How does a protein grip a surface crowded with acidic side chains? The site on this target, a YlxR domain-containing protein, spreads across strands, helices and loops, with glutamates and an aspartate lying among hydrophobic and basic residues. Charged groups are comfortable in water, so a binder that covers them has to make up for the water it displaces.

The target's sequence is: MAQKRKIPQRKCIVTNEMRPKKELIRIVRTKEGDVFVDETGKKNGRGAYLSKDREVIDKAEKTGALNRQFNAEIEPAIYEELRQIADGTKHAK

The binder is a nanobody, and it starts as: QVQLVETGGGLVQPGGSLRLSCTASGFTSPYGSMNWVRQAPGKGLEWLSSIRIETGFTTYADSVKGRFTISRDNAKNTLYLQMNSLQPDDTAVYFCARYRYRASIGKTTYWGQGTQVTVSS

In silico complex, binder last:
Amino acid sequence: MAQKRKIPQRKCIVTNEMRPKKELIRIVRTKEGDVFVDETGKKNGRGAYLSKDREVIDKAEKTGALNRQFNAEIEPAIYEELRQIADGTKHAK
Amino acid sequence: QVQLVETGGGLVQPGGSLRLSCTASGFTSPYGSMNWVRQAPGKGLEWLSSIRIETGFTTYADSVKGRFTISRDNAKNTLYLQMNSLQPDDTAVYFCARYRYRASIGKTTYWGQGTQVTVSS
Repeated sequence: MAQKRKIPQRKCIVTNEMRPKKELIRIVRTKEGDVFVDETGKKNGRGAYLSKDREVIDKAEKTGALNRQFNAEIEPAIYEELRQIADGTKHAK
Repeated sequence: QVQLVETGGGLVQPGGSLRLSCTASGFTSPYGSMNWVRQAPGKGLEWLSSIRIETGFTTYADSVKGRFTISRDNAKNTLYLQMNSLQPDDTAVYFCARYRYRASIGKTTYWGQGTQVTVSS
């Protein structure tokens, strides 16, 4: 079996499973404390990752996984944005 | 200092349309959301719509979905609310608000002065 070490992987903070980055959505906290969805993967700050899966995103909201990860209140619209990315219904950016 | 200024309010007949504007100045951060919130006479604040500054993602309250459209002109730093099919119960003062959520600080809200919209025959 070929190794997957060349493909960047990250842990989903809800499932605790390692997945290729392209299967995950990055959320970033800047040093100024702002939290937002990072579709580029290149925004400066501390990243956290969630699987592109509506049920995972619903669980993240219910359990406060991002709140604990970032020590921050998360604007509710971020979860709606994440759901649309997971469903594939968000406009191309 | 930061400032939000709404314009475009006025008197309109039922079924009519109106476009509100909100010009922002003094903000240096690209983060947060721009929002429209209204207050009808004798009522509390009602959130209507939001646009994320960084991403352009929009959300709407069910009460206005399909009738109101939020948009933003980044070059002019101006937020818009296109309101169609207006009815008397849309009569309110309409506020532009900028929300910013930061770790350790929490939610900060910046408000405009508001603009009156009156829907009446």

All structures and binding outcomes here come from a model that predicts structure, and none is measured. Residues are numbered sequentially along each chain, without an antibody numbering scheme. Each step mutates the running best, initially the starting design, in its binding loops: CDR1, CDR2 and CDR3.

## Step 1: R100K

Can lysine stand in for arginine in CDR3? R100K is predicted to bind more weakly. The binder's R100 forms a salt bridge with target D34, whereas the lysine variant cannot be placed on the target with confidence. Both side chains are positive, so arginine's reach or its broad guanidinium group probably matters. R100 stays.

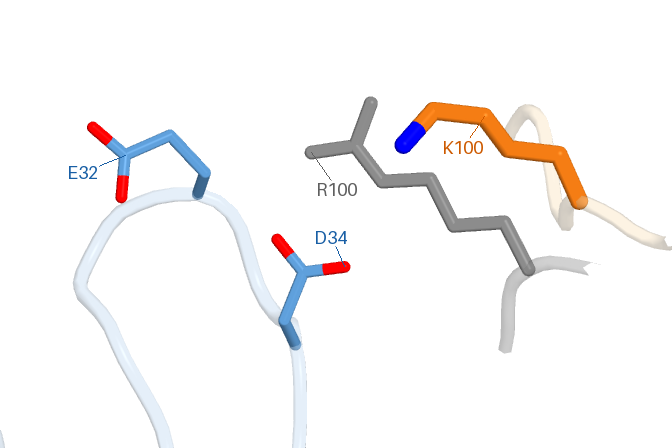
R100K, laid onto the earlier design's pose near target E32 and D34, with the old side chain gray, the new one orange and target residues blue. In every panel, a dashed line is a polar contact in that particular model; the text goes by what most predictions agree on, which may be fewer bonds.

## Step 2: S104G

What happens when S104G removes a small side chain from CDR3? The variant is predicted to bind much more tightly and becomes the running best. Serine and glycine both merely graze target N71, and the binder's R52 stops packing against target E75, so contacts do not explain the gain. Perhaps glycine allows a backbone turn that is awkward for serine.

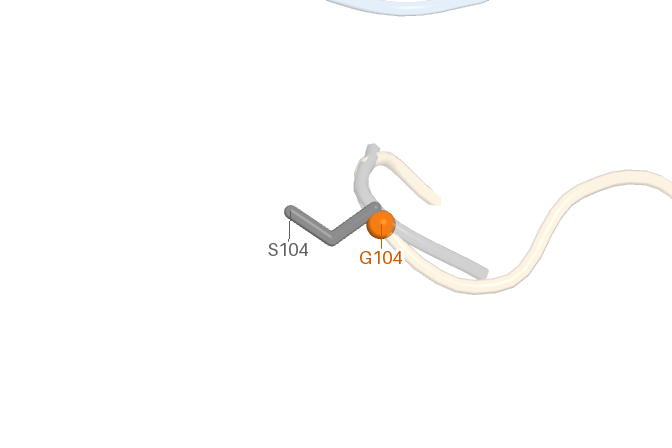
S104G, with no target residue near enough to be drawn.

## Step 3: T55S/F57T

How does CDR2 take to smaller side chains in T55S/F57T? Tighter binding is predicted, and both mutations carry forward. S55 keeps threonine's hydrogen bond to target E81 but not its packing. F57 lies against target E80, E81, Q84 and K90, while T57 rests on E81 alone.

Elsewhere, the binder's R52 gains a salt bridge to target E81, and its T58 backbone gains a hydrogen bond to target Q84. The trimmed loop may settle more comfortably, though this step cannot say which mutation is responsible.

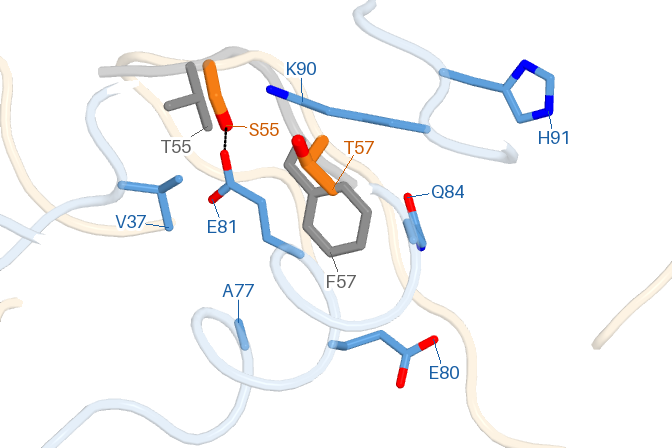
T55S/F57T beside target V37, A77, E80, E81, Q84, K90 and H91.

## Step 4: E54F

Is a ring worth more than a charge in CDR2? E54F is predicted to bind about as tightly as the running best, which keeps E54. Both residues pack against target F36, but phenylalanine replaces the salt bridge to target K43 with packing. A backbone hydrogen bond also appears between binder T58 and target H91. The gains and losses seem to cancel.

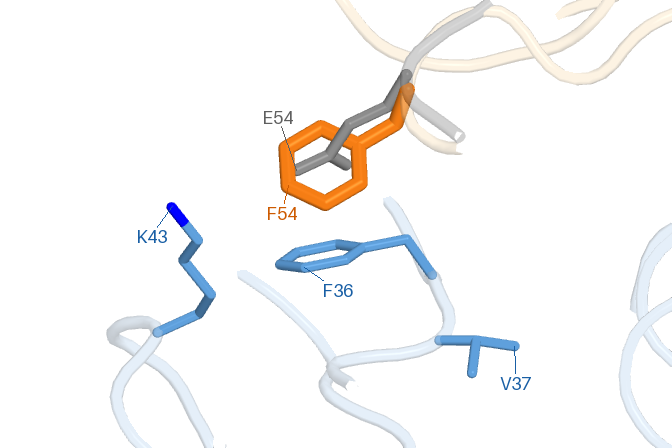
E54F with target F36, V37 and K43.

## Step 5: S50R/R102N

What if S50R/R102N adds an arginine to CDR2 and takes one from CDR3? The pair is predicted to bind much more weakly and is set aside. In the running best, S50 only brushes target E75 and A77, while R102 lies against target G33 and D34. The variant has no reliable placement. Crowding at position 50 or lost packing at 102 could each be the cause.

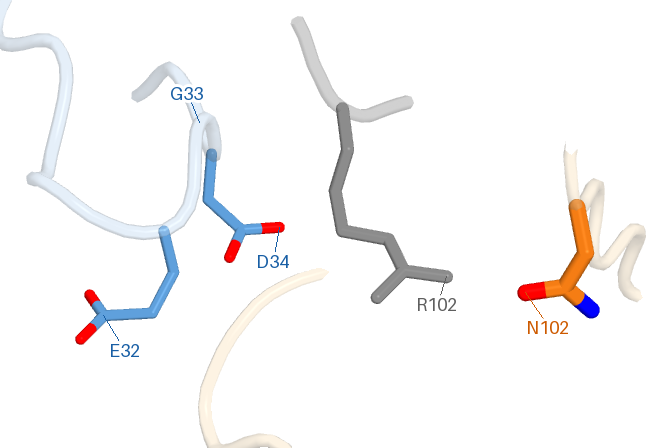
R102N, laid onto the earlier design's pose near target E32, G33 and D34.

## Step 6: R52G/R102T

How does the binder fare when R52G/R102T removes arginines from CDR2 and CDR3 together? Predicted binding is far weaker, so neither mutation is kept. R52 forms salt bridges with target E75 and E81, hydrogen-bonds to the V35 backbone and packs against A77 and I78; R102 covers target G33 and D34. No trustworthy complex emerges for the variant. Glycine may leave a hollow, but its effect cannot be separated from that of R102T.

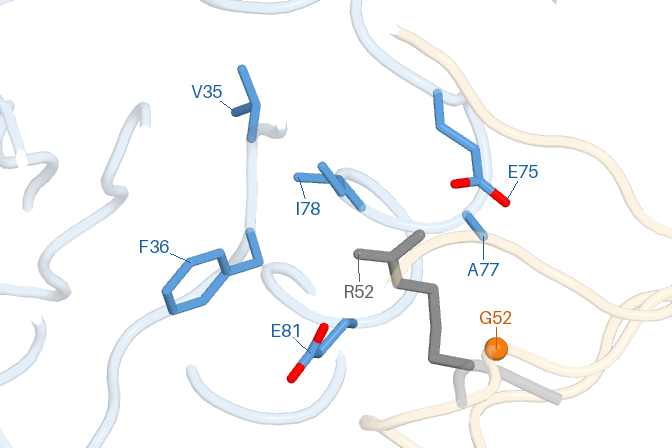
R52G among target V35, F36, E75, A77, I78 and E81.

## Step 7: T57K

Does a positive charge added to CDR2 by T57K make a difference? The prediction is essentially unchanged, and T57 remains. Lysine packs against target E81 as threonine does, without forming a salt bridge. Opposite charges can be neighbours without pairing up.

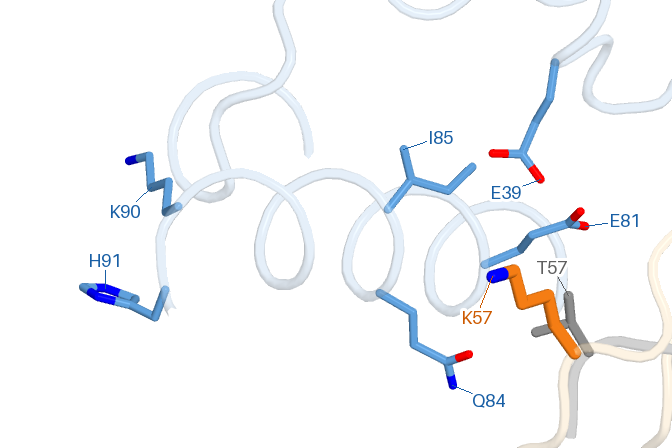
T57K near target E39, E81, Q84, I85, K90 and H91.

## Step 8: G106D

And a negative charge in CDR3, from G106D? This variant is predicted to bind much more weakly, so G106 stays. Glycine skims target E73, while aspartate finds no lasting partner. The binder also loses R52's salt bridge to target E81 and R102's packing against target G33. Repulsion from E73 is possible, but the loop may simply have trouble accommodating a side chain here.

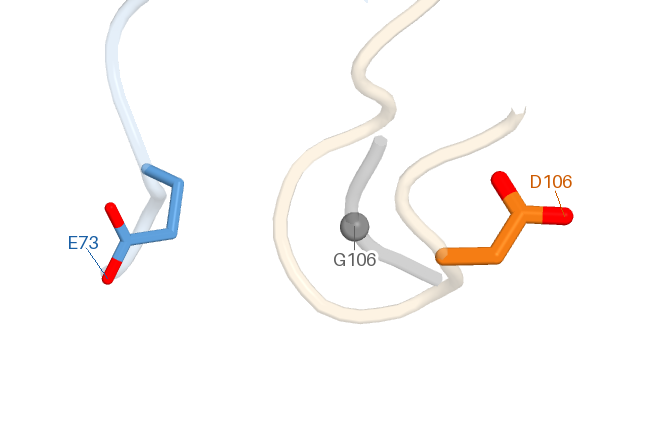
G106D beside target E73.

## Step 9: R52L

What comes of R52L, which turns a charged CDR2 residue into a hydrophobic one? It is predicted to bind more tightly and becomes the running best. Arginine's salt bridges to target E75 and E81 disappear, as does its hydrogen bond to the V35 backbone. Leucine keeps the packing against target A77 and I78 and also leans on E81.

A plausible reading is that leucine covers this hydrophobic patch of helix without the cost of stripping water from a charge, a cost that salt bridges do not always repay.

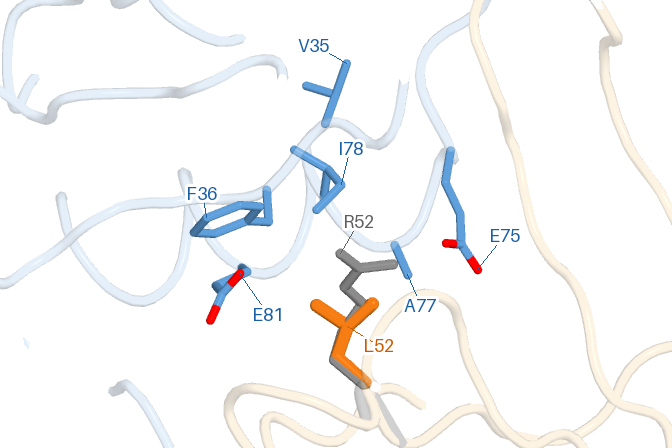
R52L among target V35, F36, E75, A77, I78 and E81.

## Step 10: T58I/Y99L

What do aliphatic residues in CDR2 and CDR3 bring in T58I/Y99L? Predicted binding holds level, and the pair is not adopted. I58 retains the backbone hydrogen bond to target Q84, loses the one to H91 and packs against K93. Binder position 99 scarcely reaches target E75 as either tyrosine or leucine, so little seems to be at stake there.

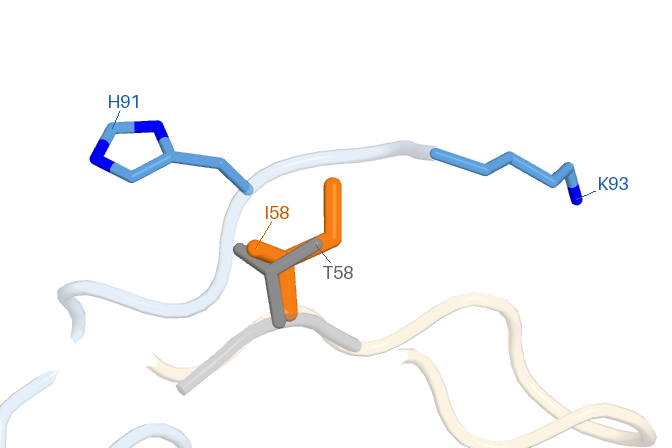
T58I with target H91 and K93.

## Step 11: T58P

How does CDR2 respond to a proline? T58P is predicted to bind about as well as the running best, which keeps T58. The backbone hydrogen bond to target Q84 survives and the one to target H91 goes, consistent with proline having a carbonyl but no amide hydrogen. As in the previous step, the H91 bond appears dispensable.

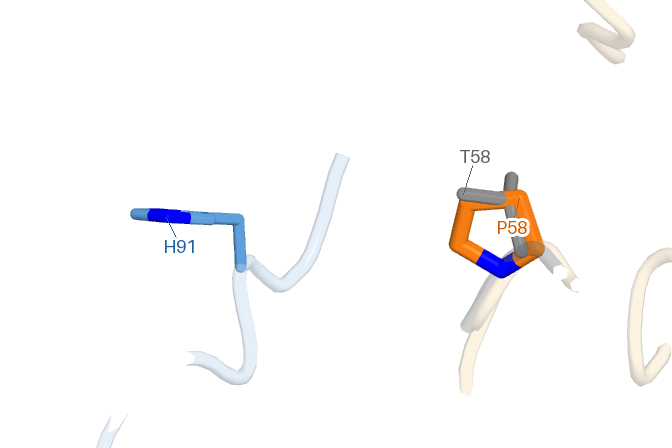
T58P beside target H91.

## Step 12: T57F

What if T57F returns the original ring to CDR2? Modelled binding hardly moves, and T57 stays. Phenylalanine gives up threonine's hydrogen bond to target E81 and spreads over E80, E81, Q84 and K90. Meanwhile the binder loses T58's bond to target Q84, Y101's packing against P76 and R102's against D34.

Broader local contact seems to be offset elsewhere. The result also hints that T55S mattered more in step 3, although position 52 has changed since then.

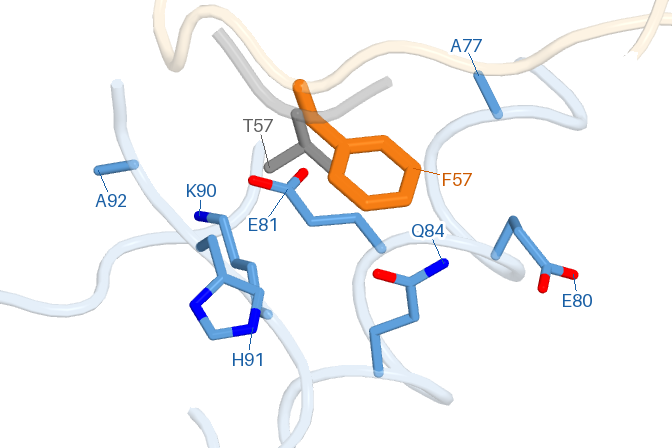
T57F near target A77, E80, E81, Q84, K90, H91 and A92.

## Step 13: Y101V

Can a compact valine do the work of a CDR3 tyrosine? Y101V is predicted to bind more weakly and is dropped. Tyrosine stretches across target E73, E75 and P76, whereas valine reaches only the glutamates. The loss could reflect the missing proline contact or the missing ring surface.

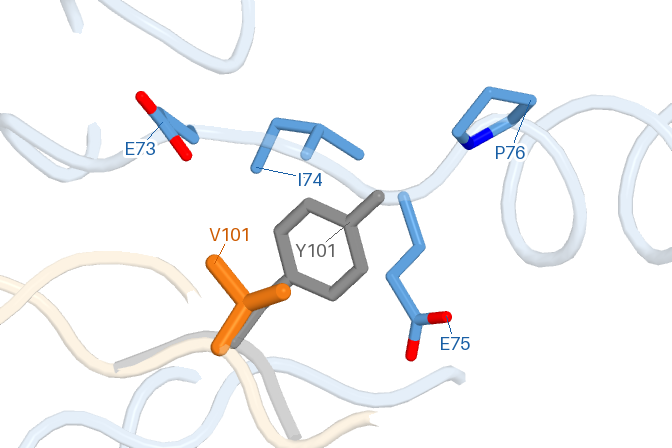
Y101V against target E73, I74, E75 and P76.

## Step 14: Y101F

What if Y101F removes only the hydroxyl? Binding is predicted to be much the same, and Y101 is retained. Like valine, phenylalanine packs against target E73 and E75 and misses P76. The proline contact therefore seems minor, and the broad aromatic face is probably what valine lacks.

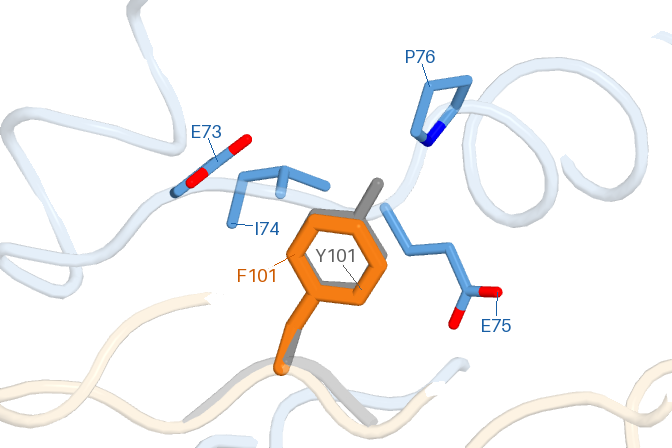
Y101F against target E73, I74, E75 and P76.

## Step 15: T57Y/K107Y

How do new tyrosines in CDR2 and CDR3 fare in T57Y/K107Y? Much weaker binding is predicted, and the running best stands. Y57 packs against target E80, E81 and Q84 but lacks threonine's hydrogen bond to E81. K107 grazes target E73, and Y107 grazes both E73 and E75.

Binder Y101 gains packing against target A72 and a hydrogen bond to the E73 backbone. However, binder S33 loses its hydrogen bond to target E75, and L52 parts from target I78 and E81. The interface appears to shift, and neither mutation can be blamed alone.

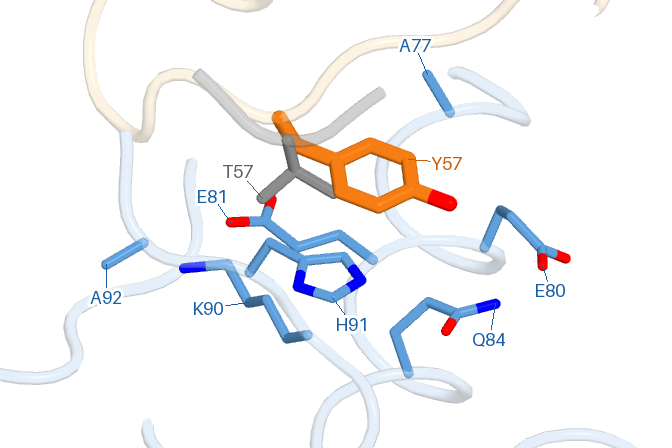
T57Y near target A77, E80, E81, Q84, K90, H91 and A92.

## Step 16: S55N

Is one polar side chain as good as another in CDR2? S55N is predicted to bind more weakly, so serine stays. Both residues hydrogen-bond to target E81, but with asparagine the binder's L52 loses contact with target I78, and its R102 with target D34. The larger side chain may keep its bond by nudging the binder out of position.

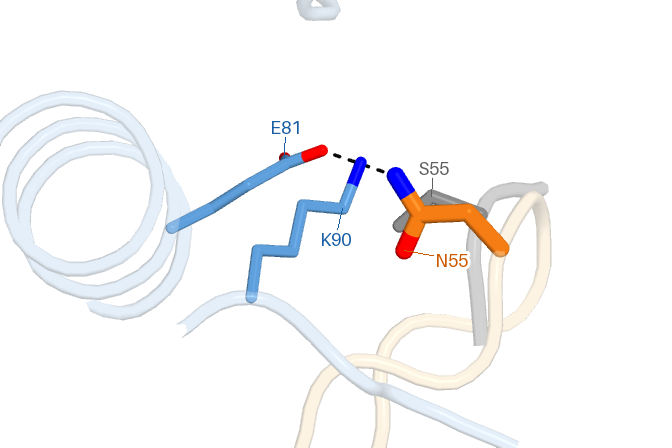
S55N with target E81 and K90.

## Step 17: G106V

Does an uncharged replacement, G106V, behave differently from aspartate in CDR3? It too is predicted to bind much more weakly and is discarded. Glycine's light touch on target E73 gives way to no stable contact. Charge cannot explain both results, so this position probably needs glycine's small size or backbone freedom.

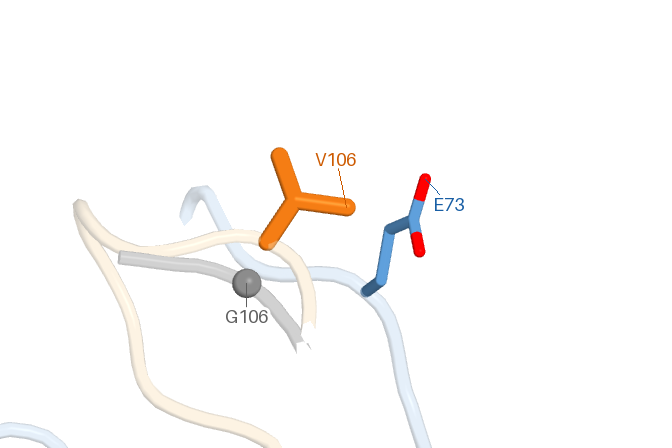
G106V beside target E73.

## Step 18: Y31R/A103T

What follows when Y31R/A103T puts a charge in CDR1 and a hydroxyl in CDR3? The prediction is weaker binding, and both are left behind. R31 keeps tyrosine's packing against target D34 and F36 but loses T30. T103 keeps alanine's packing and backbone bond with target G33 and adds hydrogen bonds to the G33 and F70 backbones, yet loses R29 and A72. The new bonds apparently fail to repay the lost packing, though either mutation could be responsible.

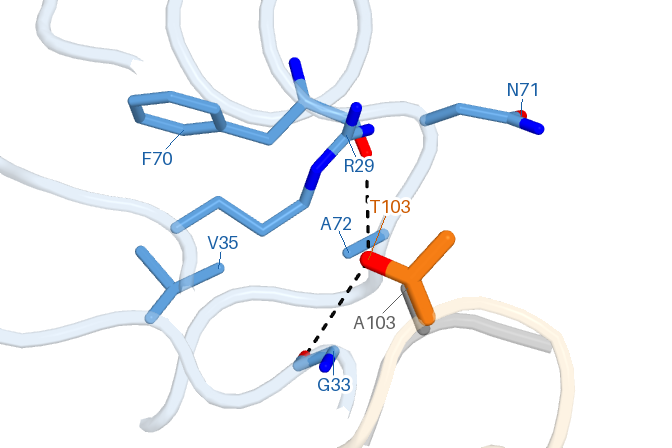
A103T among target R29, G33, V35, F70, N71 and A72.

## Step 19: S33I/E54L

Do CDR1 and CDR2 benefit from the greasier side chains of S33I/E54L? The variant is predicted to bind much more weakly and is not kept. Serine's hydrogen bond to target E75 becomes a faint isoleucine contact with A77, and glutamate's salt bridge to target K43 becomes leucine packing against F36. Binder Y31 also loses target T30, and Y101 loses P76. Since position 54 accepts phenylalanine in step 4, S33I is the likelier cause, but it is never tested alone.

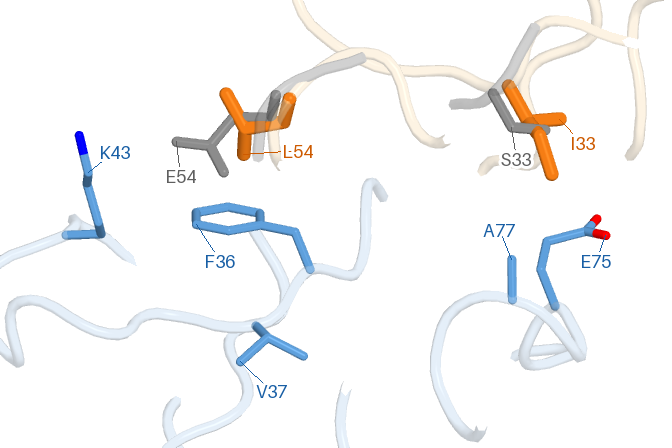
S33I/E54L with target F36, V37, K43, E75 and A77.

## What does this target want?

The overall best carries R52L/T55S/F57T/S104G. It has a confidently modelled interface and is predicted to bind much more tightly than the start.

Its sequence is: QVQLVETGGGLVQPGGSLRLSCTASGFTSPYGSMNWVRQAPGKGLEWLSSILIESGTTTYADSVKGRFTISRDNAKNTLYLQMNSLQPDDTAVYFCARYRYRAGIGKTTYWGQGTQVTVSS

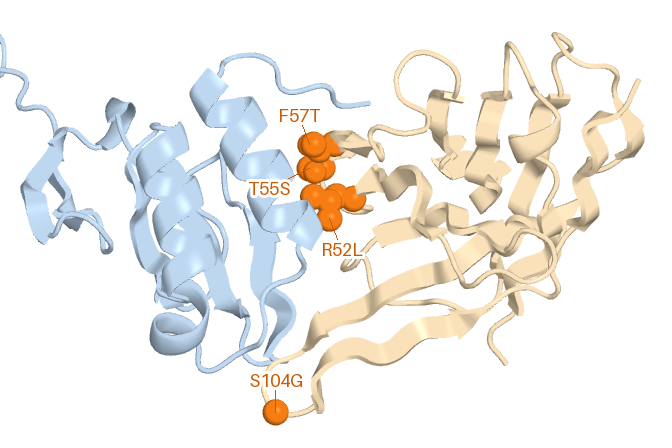
The whole final complex, with the target pale blue, the binder pale orange and the side chains that differ from the start as orange spheres.

Along the target's helix, the predictions favor leucine at binder position 52, over target A77 and I78, and a small hydrogen-bonding serine at 55, facing target E81. They also favor an aromatic ring at binder position 101, across target E73 and E75, and arginine at 100, paired with target D34. Glycine is preferred at 104 and 106, probably for the shape it allows CDR3.

Paired mutations give less certain support for keeping binder S33, bonded to target E75, and binder Y31, R102 and A103, packed against the target's strands. Binder positions 54, 57, 58 and 99 look more forgiving.

The predictions discourage lysine at binder position 100, valine at 101, asparagine at 55 and added side chains at 106. Above all, they favor side chains that fit their own patch of the target while leaving their neighbours' contacts intact, and on this acidic surface that need not mean more positive charge.